The target is an Arm DNA-binding domain-containing protein from Shewanella algae.

Target sequence: MGVTIIGSLTVKEIEAKLRQSAVGRHADGDGLYLVRPKSGEPYWMQRYTYAGKRKEMTFAKYGDLKLADARLQAAEQMKQVRLGCNPIQVRQQVARSTYPSRYRAEPV

Starting minibinder sequence: GPPPKAIVFYLLDGMPNKDQLDTLEEAAAEMREYVAMPNITDVVAKVGGQEFTLDEVADLVARGISFSDFKMTEEDRRNMNWDNQ

Computed backbone of the complex, before any changes:
């Protein structure tokens, strides 16, 4: 099975929205949004519900993660939610395991 | 009208984030978890037009304060507006 994720945005639409400075949240589907804030850089946001709580997790800057990769990450995040995991905590576990232990023990 | 809910604001890898919680107890629990995470900073709760640190939220909980003790402000409505940002 392919890993192609289908959504409603296209690269052309994204470029047009960014050129127009179209402030707002632009849905791609399955809780993935491209967000153009009033000030600052555009970013990718995942909307989901976890343990009955509404969550909006900003997980990458647009410049750092293109549409196809954002979709793959969103699909993984939604899989985590369906399995009962919170993507924020999974993200923290990955960050913790990639930190050298010497650098995690910061000087006081 | 209905009382406001707590919105927990934080930076995740330097990026702004917010969560809506149904009780101050839940807000305190989430804030406690987040302040322990190395890639989360600037954790605060906002409710009733006021900003609270974890220690302040914990104090409100210990004193039996709930959302019904706050009045909804326009800032609260903006922060709670899931679909209109």
């Amino acid at each position: 099975m392919g890993v192609t994720i289908i959504g409603s945005l296209t690269v052309k639409e994204i470029e047009a929205k960014l050129r127009q400075s179209a402030v707002g949240r632009h849905a791609d589907g399955d809780g993935l949004y491209l967000v153009r804030p009033k000030s600052g850089e555009p970013y990718w946001m995942q909307r989901y519900t976890y343990a009955g709580k509404r969550k909006e997790m900003t997980f990458a800057k647009y410049g750092d993660l293109k549409l196809a990769d954002a979709r793959l990450q969103a699909a993984e995040q939604m899989k985590q939610v369906r399995l009962g995991c919170n993507p924020i905590q999974v993200r923290q576990q990955v960050a913790r395991s990639t930190y050298p232990s010497r650098y995690r023990a910061e000087p006081v | 009208g209905p009382p406001p809910k707590a919105i927990v604001f934080y930076l995740l890898d330097g990026m702004p984030n917010k969560d809506q919680l149904d009780t101050l107890e839940e807000a305190a629990a989430e804030m406690r978890e987040y302040v322990a995470m190395p890639n989360i900073t600037d954790v605060v709760a906002k409710v009733g037009g006021q900003e609270f640190t974890l220690d302040e939220v914990a104090d409100l909980v210990a004193r039996g304060i709930s959302f019904s003790d706050f009045k909804m402000t326009e800032e609260d409505r903006r922060n709670m507006n899931w679909d209109n940002q």

All structures and effects on binding described here are computed predictions, not measurements.

What happens with E30→K/N84→E in the binder? In the starting design, the first baseline, E30 sits in the first helix and forms a salt bridge with target K55. Loop residue N84 has no steady partner on the target.

Prediction: Binding is greatly reduced, and the variant cannot be placed reliably on the target. It is tempting to blame the charge reversal near target K55, but this pair does not show which change is responsible. The baseline stays.

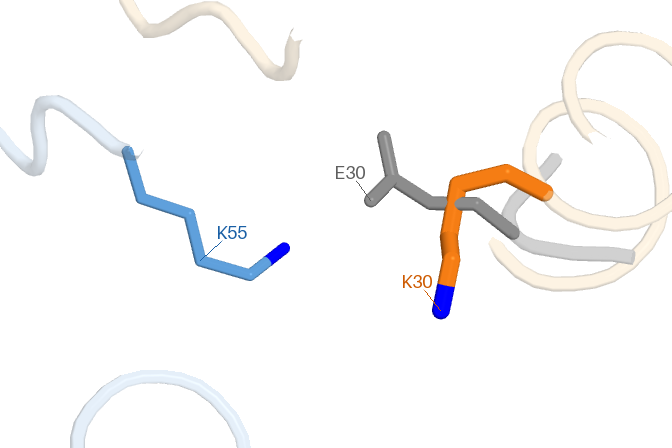
E30→K with target K55, showing the old side chain in gray, the new one in orange and the target residue in blue. Throughout, dashed lines are the polar contacts of just the one model drawn; the text goes by what most predictions agree on, which may be fewer bonds.

What about Q20→E/E30→Q/M37→N? Q20, on the binder's second strand, grazes target K53 and R54. E30 pairs with target K55, and loop residue M37 rests against target Q92.

Prediction: Predicted binding is reduced, with no dependable bound arrangement. Replacing methionine with a shorter, polar side chain may cost packing, though that change is not isolated. None is kept.

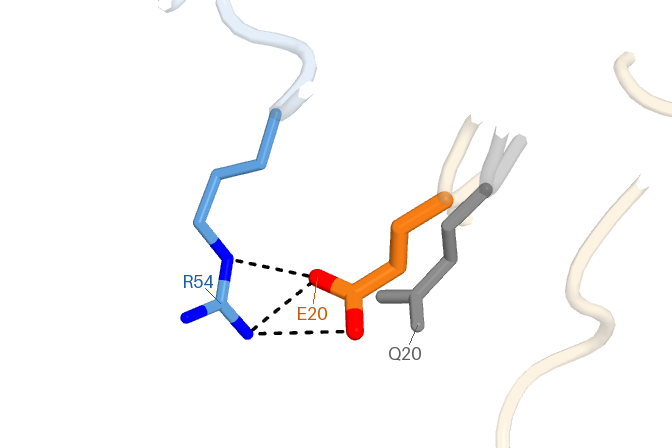
Q20→E beside target R54.

How does L21→N/W82→D/Q85→E fare? Binder L21 and Q85 make no steady target contact. W82, in the binder's tail, lies against target R47, R54, K55 and E56 and makes a backbone hydrogen bond to R25.

Prediction: Binding is essentially unchanged, so the baseline stands. N21 hydrogen-bonds to target K53, and E85 brushes target K38. D82 forms a salt bridge with target R47 but sits near the similarly charged E56. The new polar contacts may offset the lost aromatic packing.

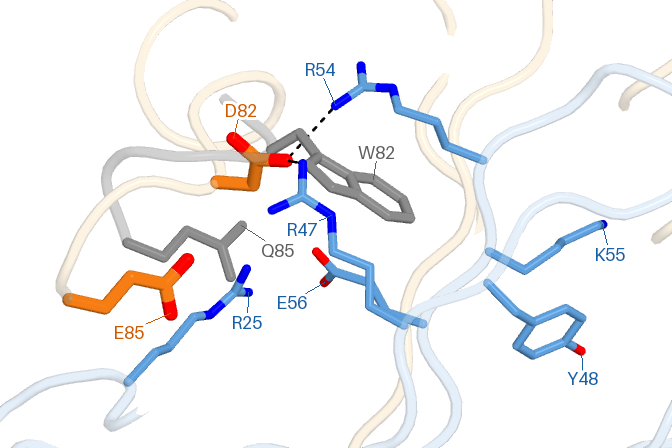
W82→D/Q85→E with target R25, R47, Y48, R54, K55 and E56.

What does L21→Q/P38→I do? L21, on the second strand, has no regular target partner, while loop residue P38 leans on target Q92.

Prediction: Modelled binding is sharply reduced, and no reliable complex emerges. Proline restricts the backbone, so its removal may loosen the loop, but the cause is uncertain. Both changes are dropped.

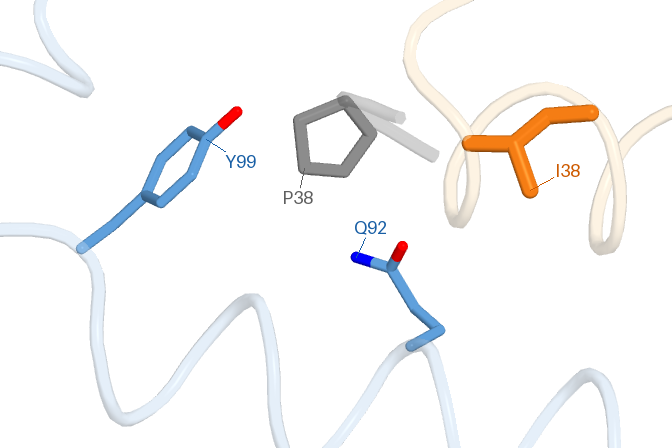
P38→I near target Q92 and Y99, with the variant laid onto the earlier pose.

What follows from F67→T/N84→E? Both residues lie in binder loops, and neither touches the target consistently.

Prediction: Binding is improved, and this variant becomes the baseline. T67 still has no steady contact, and E84 only skims target R25. Elsewhere, binder K18 and Q20 gain backbone-to-backbone hydrogen bonds with target E56 and R54, as neighbouring strands do in a sheet, while some packing on target T58 and I88 is lost. The strand pairing may explain the gain, but how either change produces it is unclear.

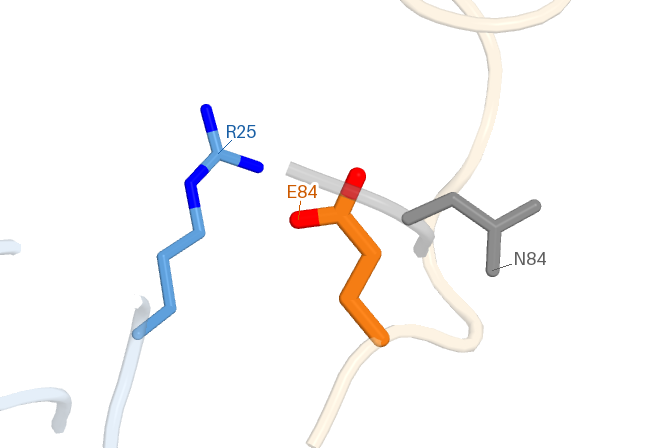
N84→E beside target R25.

What is the effect of K18→R/E30→K/D59→A? K18 lies against target E56, backbone paired with backbone, near the positive R25. E30 bridges to target K55, and D59, in the binder's second helix, has no steady contact.

Prediction: Predicted binding is improved, and all three changes join the baseline. R18 keeps the pairing and adds a salt bridge to target E56 and a backbone hydrogen bond to K55. K30 loses its bridge, but binder Y10 and N17 now hydrogen-bond to target K55. Arginine's longer reach may help, although it cannot be credited alone. E30→K and N84→E, which fare badly as a pair in the starting design, are now both present, so their effect appears to depend on the surrounding sequence.

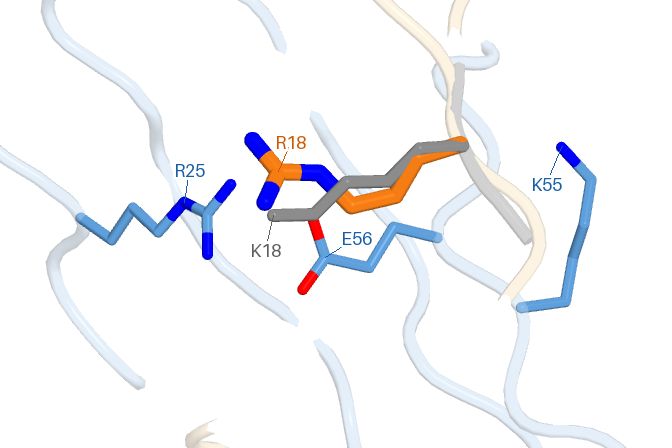
K18→R with target R25, K55 and E56.

How does the binder respond to L12→V/Q20→R? L12, on the first strand, touches target R91. Q20 rests on target R54 and pairs with its backbone.

Prediction: There is little difference in binding, and the baseline is retained. The binder shifts, with V12 now against target I88. R20 keeps both contacts with target R54, plausibly because a backbone bond can survive a new side chain.

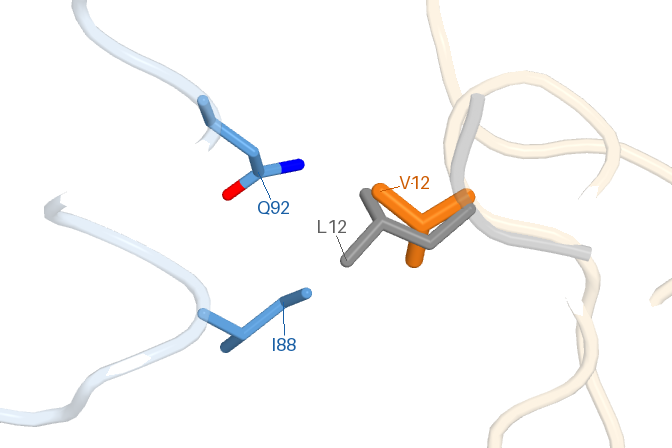
L12→V near target I88 and Q92, with the old binder laid onto the new pose.

What about Y10→F/D19→M/Q20→T? Y10 hydrogen-bonds to target K55, D19 packs and forms a salt bridge with that same lysine, and Q20 pairs with target R54.

Prediction: Binding is strongly reduced, and the variant, lacking a credible placement, is discarded. Removing both the tyrosine hydroxyl and the aspartate's charge takes two polar partners from target K55, which may contribute.

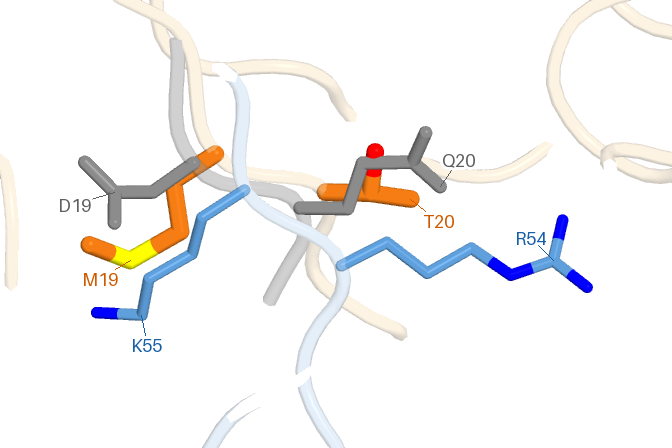
D19→M/Q20→T with target R54 and K55.

What comes of L12→I/R18→V/D19→T? L12 contacts target R91, while R18 and D19 form salt bridges with target E56 and K55, respectively.

Prediction: Expected binding is far lower, with no trustworthy structure of the complex, and the baseline holds. Neither valine nor threonine carries a charge, so the loss of two adjacent salt bridges is a likely cause.

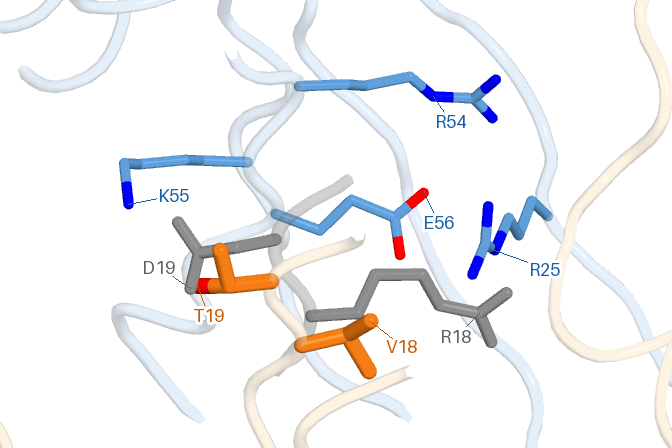
R18→V/D19→T with target R25, R54, K55 and E56.

How does L12→P/Q20→N/E26→D compare? L12 and Q20 lie against target R91 and R54, and E26 reaches from the first helix to form a salt bridge with target K53.

Prediction: Binding is greatly reduced, and the binder's position becomes uncertain. Proline lacks a backbone NH and may disrupt the first strand, while the shorter aspartate might not reach target K53. Nothing is carried forward.

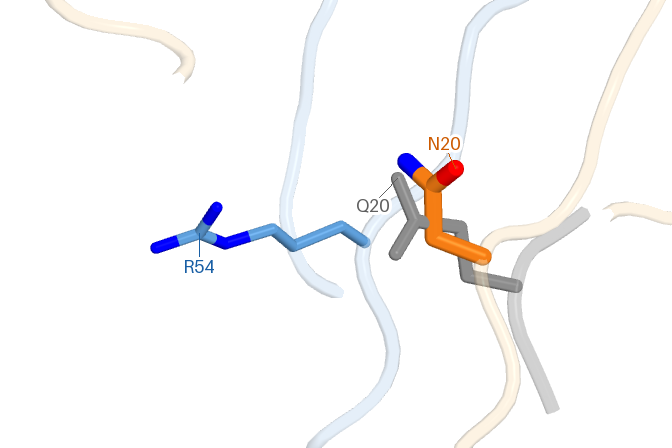
Q20→N beside target R54.

What does D22→S/E33→T/D83→E bring? Loop residue D22 forms a salt bridge with target K53, helix residue E33 grazes target Q89, and D83 has no steady contact in this baseline.

Prediction: Computed binding is much reduced, and no convincing complex forms, so the variant is set aside. Serine cannot replace the negative charge beside target K53, and threonine is less suited to a helix than glutamate. Either could matter.

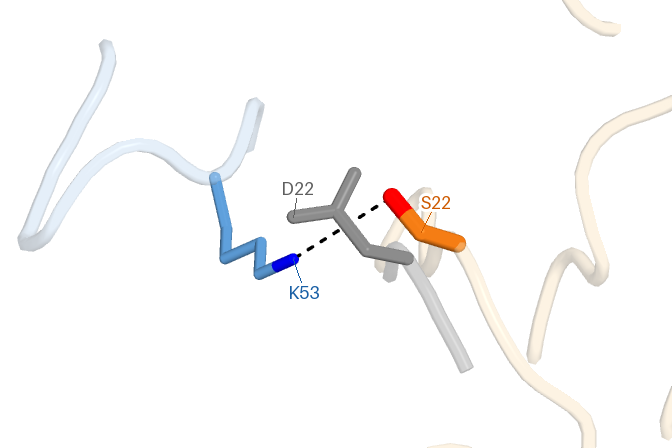
D22→S beside target K53.

What happens with P16→L/L21→F? Both sit on the binder's second strand, P16 against target Y43 and L21 against target K53.

Prediction: Binding is heavily reduced, leaving the baseline in place. The binder moves, L16 only brushes target T58, and F21 finds no steady partner. Binder N17 also loses contacts with target K55, M57 and T58. The larger side chains may seat the strand less well, despite offering more hydrophobic surface.

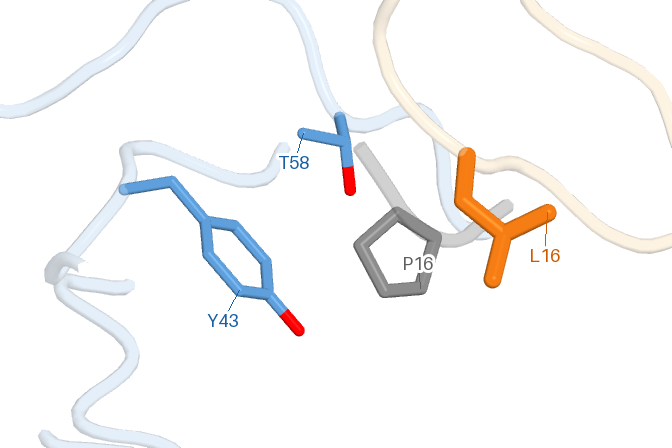
P16→L with target Y43 and T58.

What about N17→S/E26→Q? N17 hydrogen-bonds to target K55 and T58 and touches M57, while E26 pairs its charge with target K53.

Prediction: Binding stays about the same, and the changes are not adopted. S17 retains only the hydrogen bond to the backbone of target T58, and Q26 scarcely reaches target K53. The lost contacts may be dispensable, or offset as binder L12 and E33 regain target M57 and Q89.

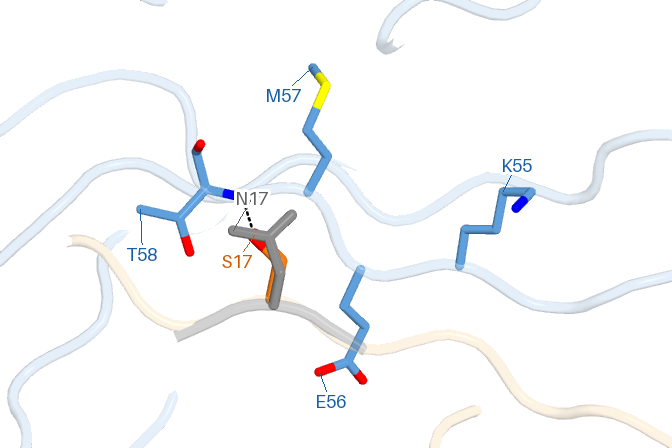
N17→S with target K55, E56, M57 and T58.

How does P16→T/D83→L fare? P16 rests on target Y43, and D83, in the tail, has no consistent partner.

Prediction: Predicted binding is reduced, so the baseline remains. In a shifted arrangement, L83 lies against target R25, but T16 only skims target T58, and binder N17 loses several contacts. Both replacements of P16 come with this disturbance, suggesting that proline helps position the strand, though neither is tested alone.

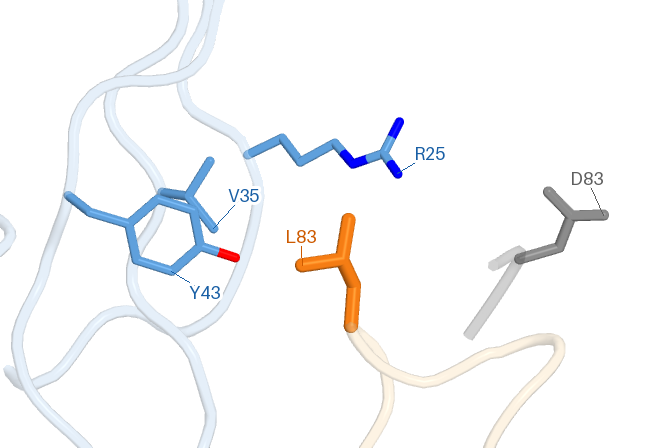
D83→L near target R25, V35 and Y43, with the old binder laid onto the new pose.

What is the effect of R18→K/K46→E? R18 has a salt bridge and backbone pairing with target E56, plus a backbone hydrogen bond to K55. K46, on the binder's third strand, has no steady target contact.

Prediction: Binding is sharply reduced, and both changes are dropped. K18 keeps the contacts with target E56 but loses the bond to K55, and binder N17 loses hydrogen bonds too. Arginine may offer more than its charge, but these modest differences do not fully explain so large a drop, and K46→E could act indirectly.

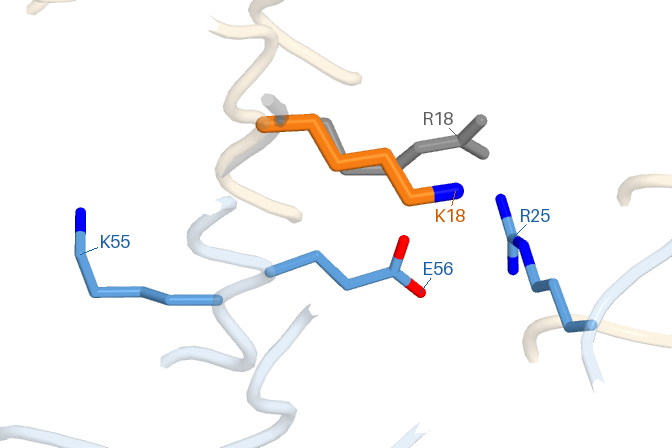
R18→K with target R25, K55 and E56.

What does Y10→L/Q85→R do? Y10, on the first strand, hydrogen-bonds to target K55, and Q85, at the tip of the tail, grazes target R47.

Prediction: Binding is improved, and the variant becomes the baseline. L10 lightly touches target K55 and I88, as R85 does target G24 and R25. Binder L12 gains packing on target M57 and I88, and P16 on target T58, although binder N17 and W82 lose hydrogen bonding. The benefit may come from better seating of other residues, and cannot be assigned to either change alone.

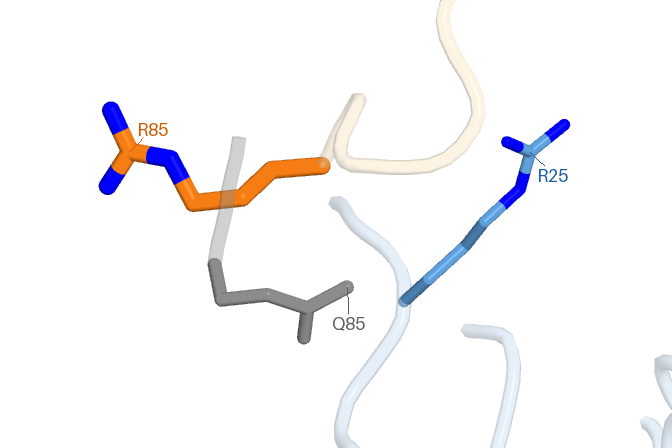
Q85→R near target R25, with the old binder laid onto the new pose.

Which design is best overall? It carries Y10→L/K18→R/E30→K/D59→A/F67→T/N84→E/Q85→R. Its predicted binding is greatly improved over the start, and its interface is modelled with confidence.

Final sequence: GPPPKAIVFLLLDGMPNRDQLDTLEEAAAKMREYVAMPNITDVVAKVGGQEFTLDEVAALVARGISTSDFKMTEEDRRNMNWDER

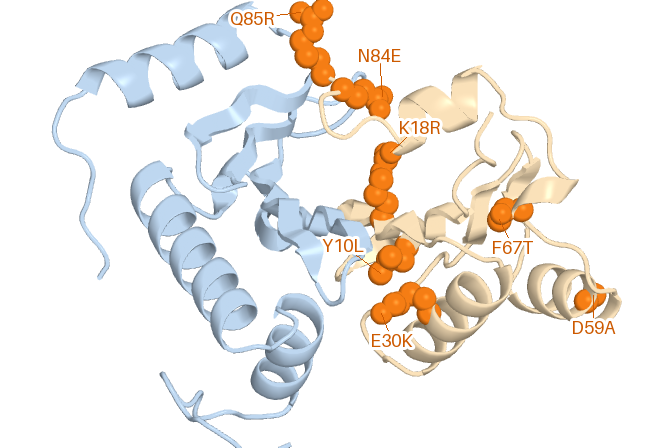
The whole final complex, with the target in pale blue, the binder in pale orange and side chains that differ from the start as orange spheres.

What does this target want from a binder? The predictions favor a strand that pairs with the target's backbone, with binder P16, R18 and Q20 opposite target T58, E56 and R54. They lean toward proline at 16, against target Y43, and arginine at 18, bridging to target E56. Acidic side chains suit the target's lysines, with binder D19 meeting K55 and binder D22 and E26 meeting K53.

Hydrophobic packing surrounds this pairing. Binder L12 meets target M57, I88 and R91, and binder M15, which is never varied, covers target Y43, T58, F59 and A60. Binder positions 17, 26 and 82 appear more forgiving, and position 10 can do without a hydroxyl.

The predictions disfavor variants that remove the charge at binder 18, 19 or 22, replace P16 or P38, or put proline at 12. Each of those changes comes with others, so these preferences are inferences that may depend on the rest of the sequence.